Designing a minibinder against a Streptomycetaceae glyoxalase

The binder covers a patch of strands and neighboring loops on a glyoxalase from Streptomycetaceae, where hydrophobic side chains lie among polar and charged ones.

Target sequence: MSDLPSEQNADGFARLAMVTIDCADPAALAAFYGGLLGWEPRHVDDRFAILDNPEGGTPLAFGRVEGYEPPPPGNPDGSKHFHLDFYVDDLTDATDRAIALGATEPAYQHGRQLKVLIDPAGHPFGLAPLDR

Starting binder sequence: SNKEKLSVEEVIERFKEIAKDKKNAYEKAEALLDRVEPEDVGEVVDRLAKLFVKQGNREGLGYLRYANMMHWLRQ

Co-folded model of the target and the binder:
């Protein structure tokens, strides 16, 4: 099988099984992203939660970290964090709906045509308008 | 940040060139936002976002989204 043509990394040997996001309250964070994405929970308890990807792709999961501290706003020393980015049909509507689900808007935004929001566990994530 | 600042118009035009050329576009896009004064970053981002959305230019929007988030994270 390693002899397959390789044009766009066709020779990959791994499959992404899960993305797990650290938090203090997996059930609350799963409810947030489940509402945002329209995804249903596969499993929810106080230590771990999993949202099914309805397209059959990689699930999104949430793991409790003992003593969890949200990441600081901004990274003045240039350290990097994981973040999620989402495309939405209507940026204003999506921002309002995300806030209603529990996101917060940071005190600072560069502009209005791309949004950075903060999830209930303190992770920044991006919203950008892209029809589909 | 150690380079001479550019006007909003100059940054927008260079960003368009980066999006067309695509070579090292993510790195160049991020560095380019440092070339305007901090108070002007929002105007650059908004004008480019409107342009790329109107054009259906997914790659340009992607470079801009990346550059915006990385710049925001450094604040």
């Amino acid at each position: 099988m390693s002899d397959l043509p390789s044009e766009q990394n066709a020779d990959g040997f791994a499959r992404l099984a899960m993305v797990t996001i650290d938090c203090a309250d997996p059930a609350a964070l799963a409810a947030f992203y489940g509402g945002l994405l329209g995804w249903e929970p596969r499993h929810v308890d106080d230590r771990f939660a999993i949202l099914d990807n309805p397209e059959g792709g990689t699930p999104l999961a949430f793991g409790r970290v003992e003593g969890y501290e949200p990441p600081p706003p901004g990274n003045p020393d240039g350290s990097k964090h994981f973040h999620l980015d989402f495309y939405v049909d209507d940026l204003t509507d999506a921002t309002d709906r995300a806030i209603a689900l529990g996101a917060t808007e940071p005190a600072y935004q560069h502009g209005r045509q791309l949004k950075v929001l903060i999830d209930p566990a303190g992770h920044p994530f991006g919203l950008a308008p892209l029809d589909r | 940040s150690n380079k001479e600042k550019l006007s909003v118009e100059e940054v927008i035009e260079r960003f368009k060139e980066i999006a067309k050329d695509k070579k090292n576009a993510y790195e160049k896009a991020e560095a380019l936002l440092d070339r305007v004064e901090p108070e002007d970053v929002g105007e650059v981002v908004d004008r480019l976002a409107k342009l790329f959305v109107k054009q259906g230019n997914r790659e340009g929007l992607g470079y801009l989204r990346y550059a915006n988030m990385m710049h925001w994270l450094r604040q």

The 75-residue binder meets this surface mainly through its third and fourth helices. All structures and effects on binding described here are computed, not measured. Each mutant is compared with the baseline, the best design so far, and every change is made in the binder.

1. Q: What does M70Y/W72R do? A: Predicted affinity decreases. In helix 4, Met70 only grazes target His83, but Trp72 lies against target Pro106, Tyr108, Val116, Ile118 and Pro124. The mutant cannot be placed reliably; a charged arginine probably suits that largely nonpolar patch poorly, though Tyr70 may also contribute.

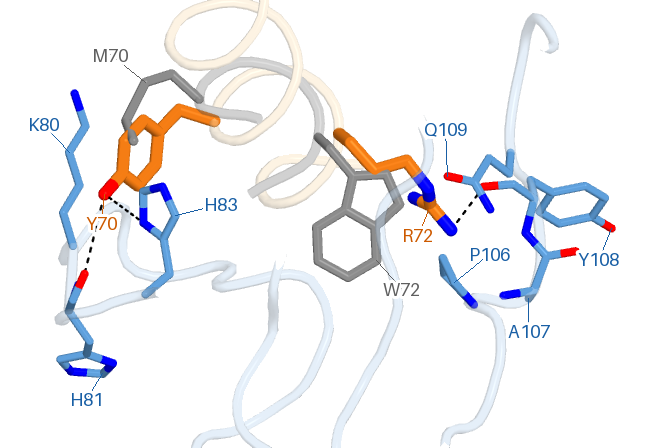
W72R and M70Y near target His83, Pro106 and Tyr108, with old side chains gray, new ones orange and target residues blue. The close-ups each come from a single predicted structure, whose polar contacts are dashed; the text counts only contacts that most of the models share.

2. Q: How does V41T/Y66E/Q75L fare? A: It is computed to be strongly unfavorable. In the baseline, Val41 of helix 3 touches target His110, Tyr66 of helix 4 brushes target Lys80, and terminal Gln75 rests on target Tyr108. With no dependable model of the mutant complex, the cause stays open.

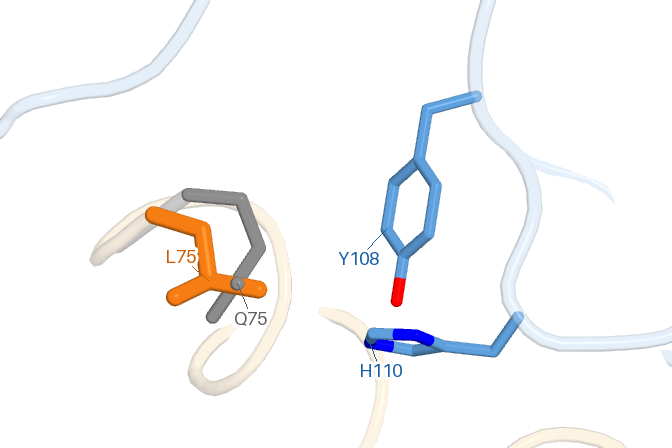
Q75L overlaid on the baseline pose, beside target Tyr108 and His110.

3. Q: What about R58L/N68H, both in helix 4? A: Predicted affinity increases, and this mutant becomes the baseline. Leu58 keeps arginine's contact with target Leu130 without putting a like charge near target Arg132. His68 still touches target Leu114 and adds a hydrogen bond to the backbone of target His110, while binder His71 and Trp72 lose theirs to that residue. Either change could supply the gain.

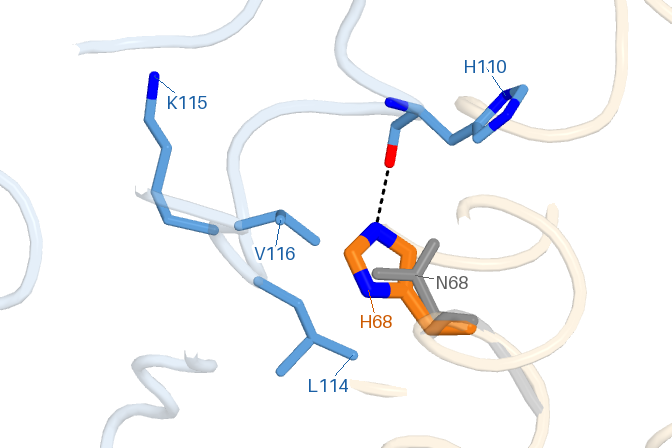
N68H among target His110, Leu114, Lys115 and Val116.

4. Q: What follows from G42R/R65N/R74K? A: It is expected to reduce affinity sharply, and its pose is uncertain. Arg65 of helix 4 forms a salt bridge with target Asp85 that asparagine cannot make, while Arg74 has no stable partner. Gly42 of helix 3 sits close to target His110 and Gly111, where arginine may not fit.

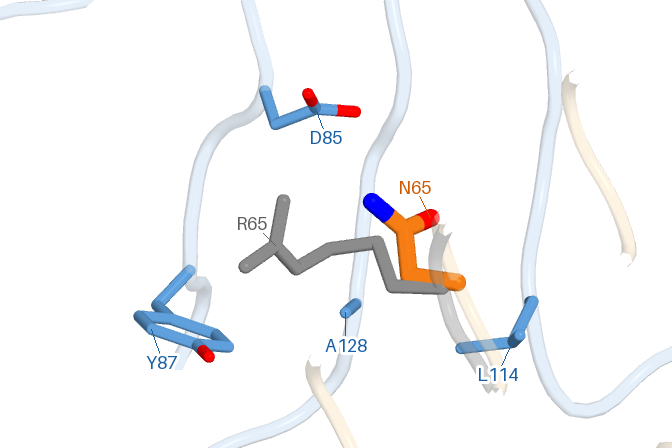
R65N overlaid on the baseline pose, near target Asp85 and Tyr87.

5. Q: How does D46E/L58R compare? A: Predicted affinity decreases greatly, with no reliable pose. Asp46 of helix 3 hydrogen-bonds to the backbone of target Arg112 and Gln113, and glutamate's extra carbon may spoil that geometry. Leu58, against target Leu130, changes too, so the effect is not isolated.

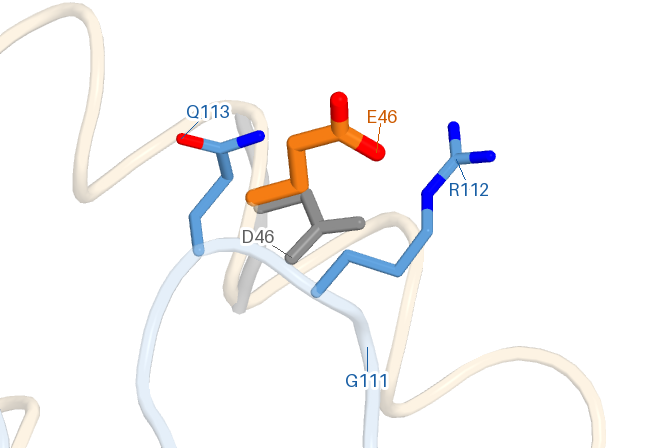
D46E overlaid on the baseline pose, beside target Gly111, Arg112 and Gln113.

6. Q: What does P38Y/G42L/V45Q do in helix 3? A: It is computed to be highly unfavorable. Pro38 has no lasting target contact, Gly42 skims the target's His110 loop, and Val45 rests on target Leu114. The mutant's placement is unclear, but leucine may crowd the loop, and glutamine brings polarity to a hydrophobic contact.

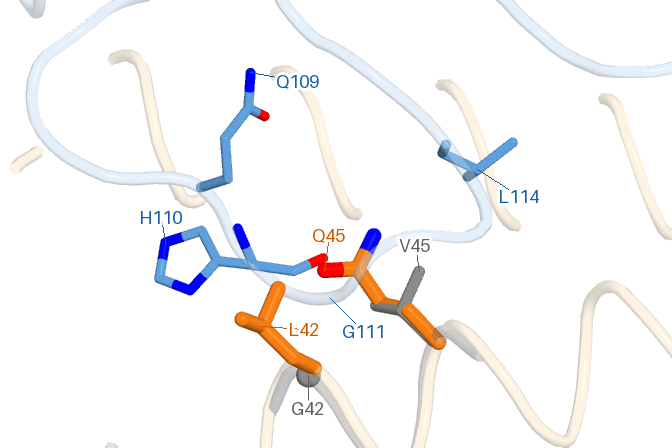
G42L and V45Q overlaid on the baseline pose, near target His110, Gly111 and Leu114.

7. Q: And A49F/M70Y? A: A large decrease in affinity is predicted, without a trustworthy pose. Ala49 of helix 3 fits against target Leu114, perhaps leaving no room for a ring. Met70, lightly touching target Lys80 and His83, also becomes tyrosine in the first mutant, so that change remains suspect.

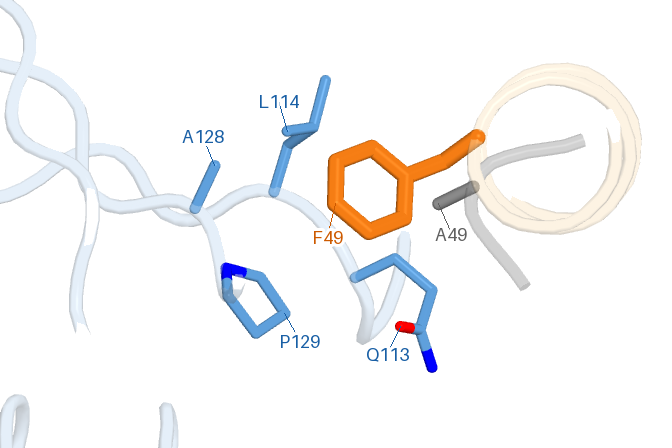
A49F near target Gln113, Leu114, Ala128 and Pro129.

8. Q: What happens with L58R/R65M? A: It is expected to enhance affinity, and both changes carry forward. Met65 gives up the salt bridge but lies against target Asp85, Tyr87, Leu114 and Ala128. The restored Arg58 touches target Leu130, as leucine does, and binder Val53, Leu61 and Met69 gain contacts. Broader nonpolar packing plausibly outweighs the lost charge pair, although R65M is not tested alone.

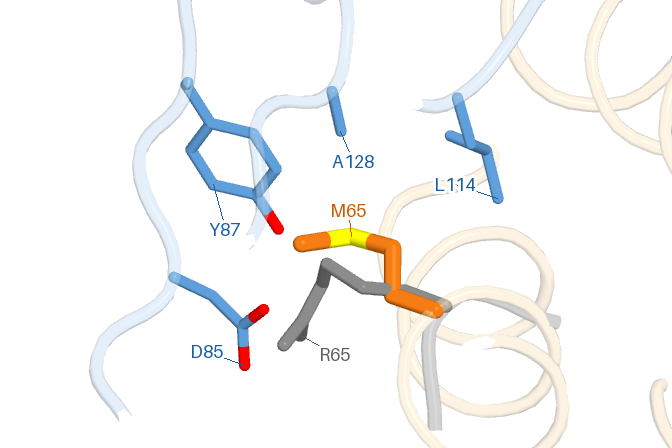
R65M among target Asp85, Tyr87, Leu114 and Ala128.

9. Q: Where does G42T/L73S/R74L lead? A: Predicted affinity decreases steeply. Thr42 hydrogen-bonds to the backbone of target Gly111, Ser73 trades leucine's contact with target Lys80 for backbone bonds to target Ala107 and Tyr108, and Leu74 reaches target Pro73. Meanwhile binder Val53, Leu61 and His71 lose contacts, suggesting that the binder shifts into a poorer overall fit.

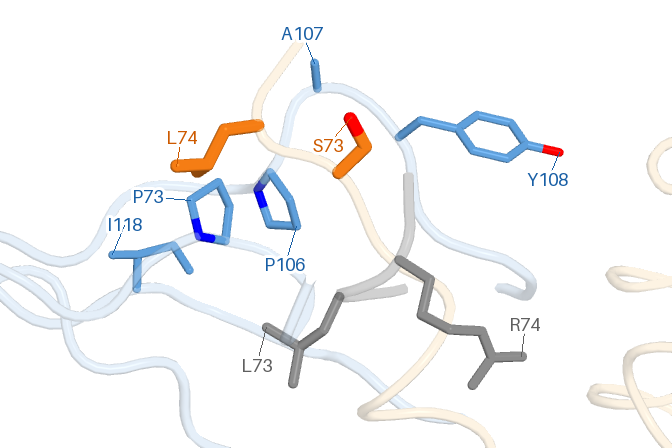
L73S and R74L near target Pro73, Ala107 and Tyr108, with the baseline overlaid on the mutant's pose.

10. Q: What is the effect of A49V/V53Y/L64P? A: The set is computed to be very unfavorable, and its pose is unresolved. Binder Ala49 and Leu64 both touch target Leu114, and Val53 meets target Pro129. Proline probably disrupts helix 4, while the larger side chains in helix 3 may crowd the interface.

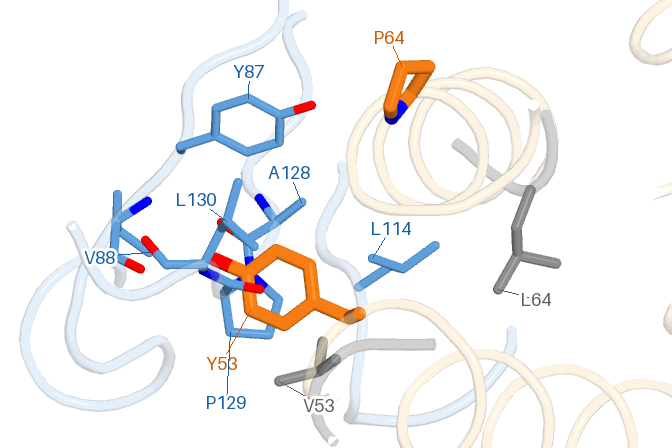
L64P and V53Y overlaid on the baseline pose, near target Leu114 and Pro129.

11. Q: How does V45A/M69E turn out? A: It is expected to reduce affinity greatly. Met69 of helix 4 nestles among target His83, Val116, Pro124 and Phe125. No reliable pose emerges, but burying a carboxylate there is likely costly, and Ala45 offers target Leu114 less surface than valine.

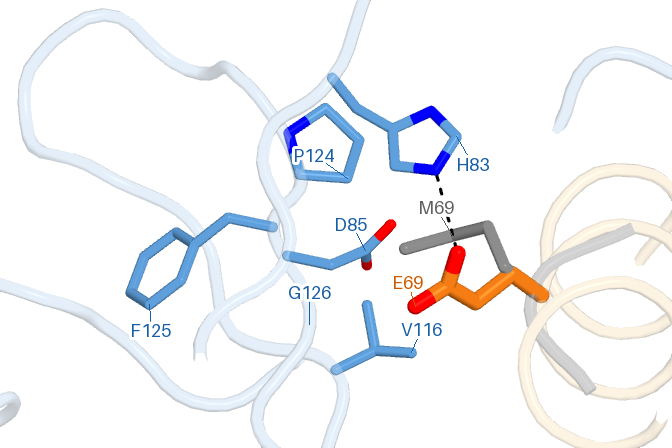
M69E among target His83, Asp85, Val116 and Phe125.

12. Q: What about D46S/L73R? A: Predicted affinity decreases markedly, and the binder's position is uncertain. Serine may be too short to keep Asp46's hydrogen bonds to the target loop. Replacing Leu73, which touches target Lys80, with arginine could also bring positive charges together.

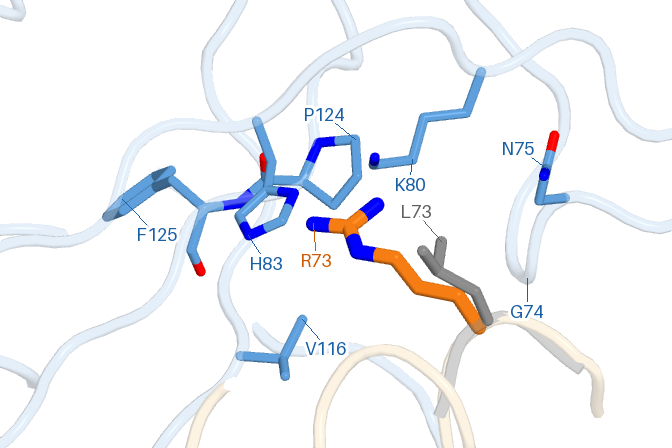
L73R overlaid on the baseline pose, near target Asn75, Lys80 and His83.

13. Q: What does V41N/D46N/M69W do? A: It is computed to be strongly unfavorable, with no dependable pose. Asn41 puts a polar group where valine meets target His110, neutral Asn46 may hold the target backbone less well, and Trp69 may overfill methionine's site. These effects cannot be separated.

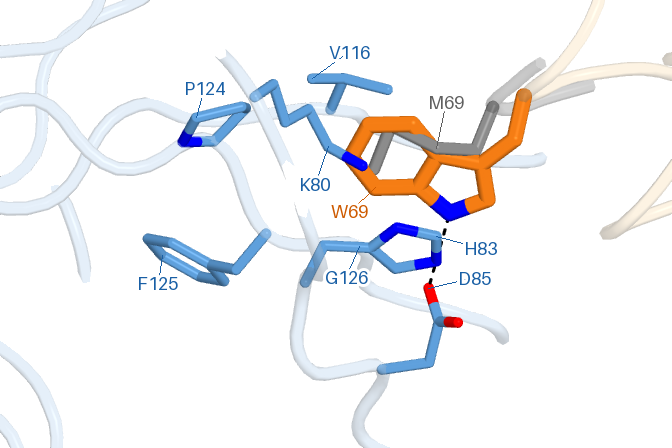
M69W among target His83, Val116, Pro124 and Phe125.

14. Q: How does W72I/R74V/Q75L fare? A: It is expected to reduce affinity. Ile72 keeps target Pro106 and Val116 but loses target His110, Ile118 and Pro124, along with the hydrogen bond to target Tyr108's backbone. Leu75 retains target His110 but not Tyr108, and Val74 makes only glancing contact. Losing the broad indole ring is a plausible cause.

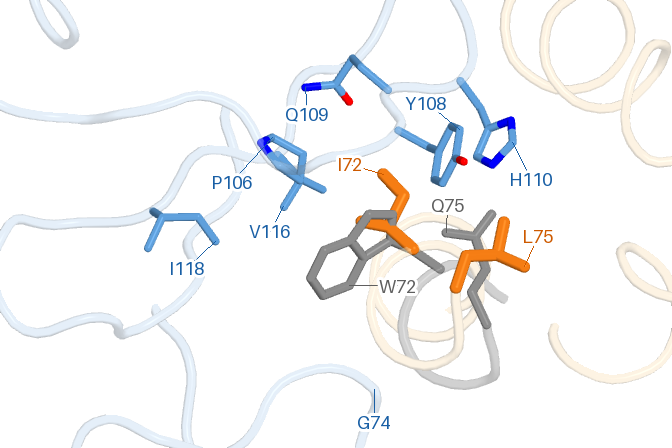
W72I and Q75L near target Pro106, Tyr108, His110 and Val116.

15. Q: What comes of E30L/P38Y/H71Y? A: It is computed to be favorable and becomes the baseline. Tyr38 reaches target His110, which proline does not, and Tyr71 of helix 4 keeps histidine's contact with that residue. Position 30, in helix 2, has no stable target contact before or after. Aromatic packing around target His110 may explain the gain, despite contacts lost by binder Leu61 and Gln75, but no change is isolated.

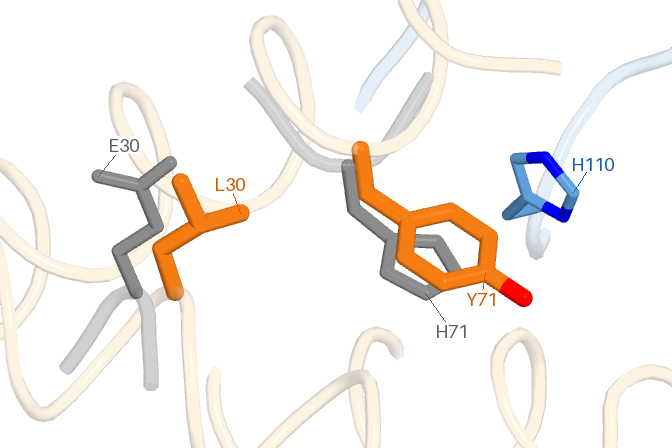
H71Y and E30L, shown with target His110.

16. Q: What does K50R/L73M do? A: Predicted affinity is essentially unchanged, so the baseline stays. Arg50 of helix 3 lies against target Gln113, just as lysine does. Met73 replaces leucine's faint contacts with packing against target His81 and His83 and a backbone hydrogen bond to target Asn75. The contacts do not explain why this brings no gain.

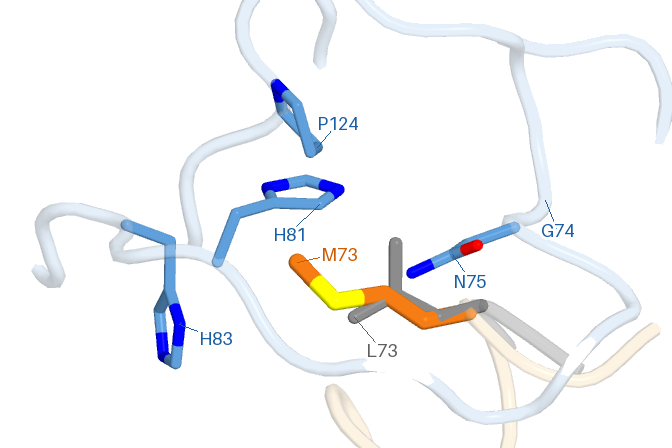
L73M near target Asn75, His81 and His83.

The best design is mutant 15, which differs from the start by E30L/P38Y/R65M/N68H/H71Y. It is computed to be far more favorable than the starting binder, and its interface is modelled with confidence.

Final binder sequence: SNKEKLSVEEVIERFKEIAKDKKNAYEKALALLDRVEYEDVGEVVDRLAKLFVKQGNREGLGYLMYAHMMYWLRQ

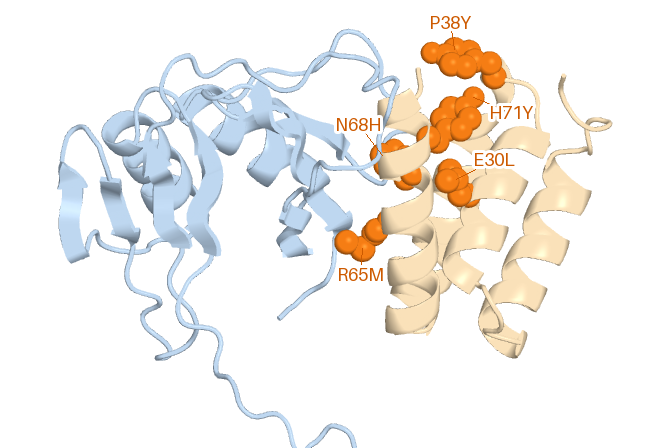
The final complex, with the target pale blue, the binder pale orange and side chains that differ from the start as orange spheres.

The predictions favor a binder that surrounds target Leu114 with nonpolar side chains: Val45, a small Ala49, Leu64 and a flexible Met65. Nearby, they favor binder Met69 and the broad ring of Trp72 over target Val116 and Pro124. The target loop from His110 to Gln113 takes backbone hydrogen bonds from binder Asp46 and His68, while binder Tyr38, Val41 and Tyr71 gather around target His110.

The predictions disfavor mutants that put charge at binder positions 69 or 72, add bulk at 42, 49 or 69, shrink Trp72, replace Asp46, or place proline within helix 4. Because every mutant combines changes, these preferences are inferences. Overall, the predictions favor adding contacts while keeping the existing hydrophobic fit intact.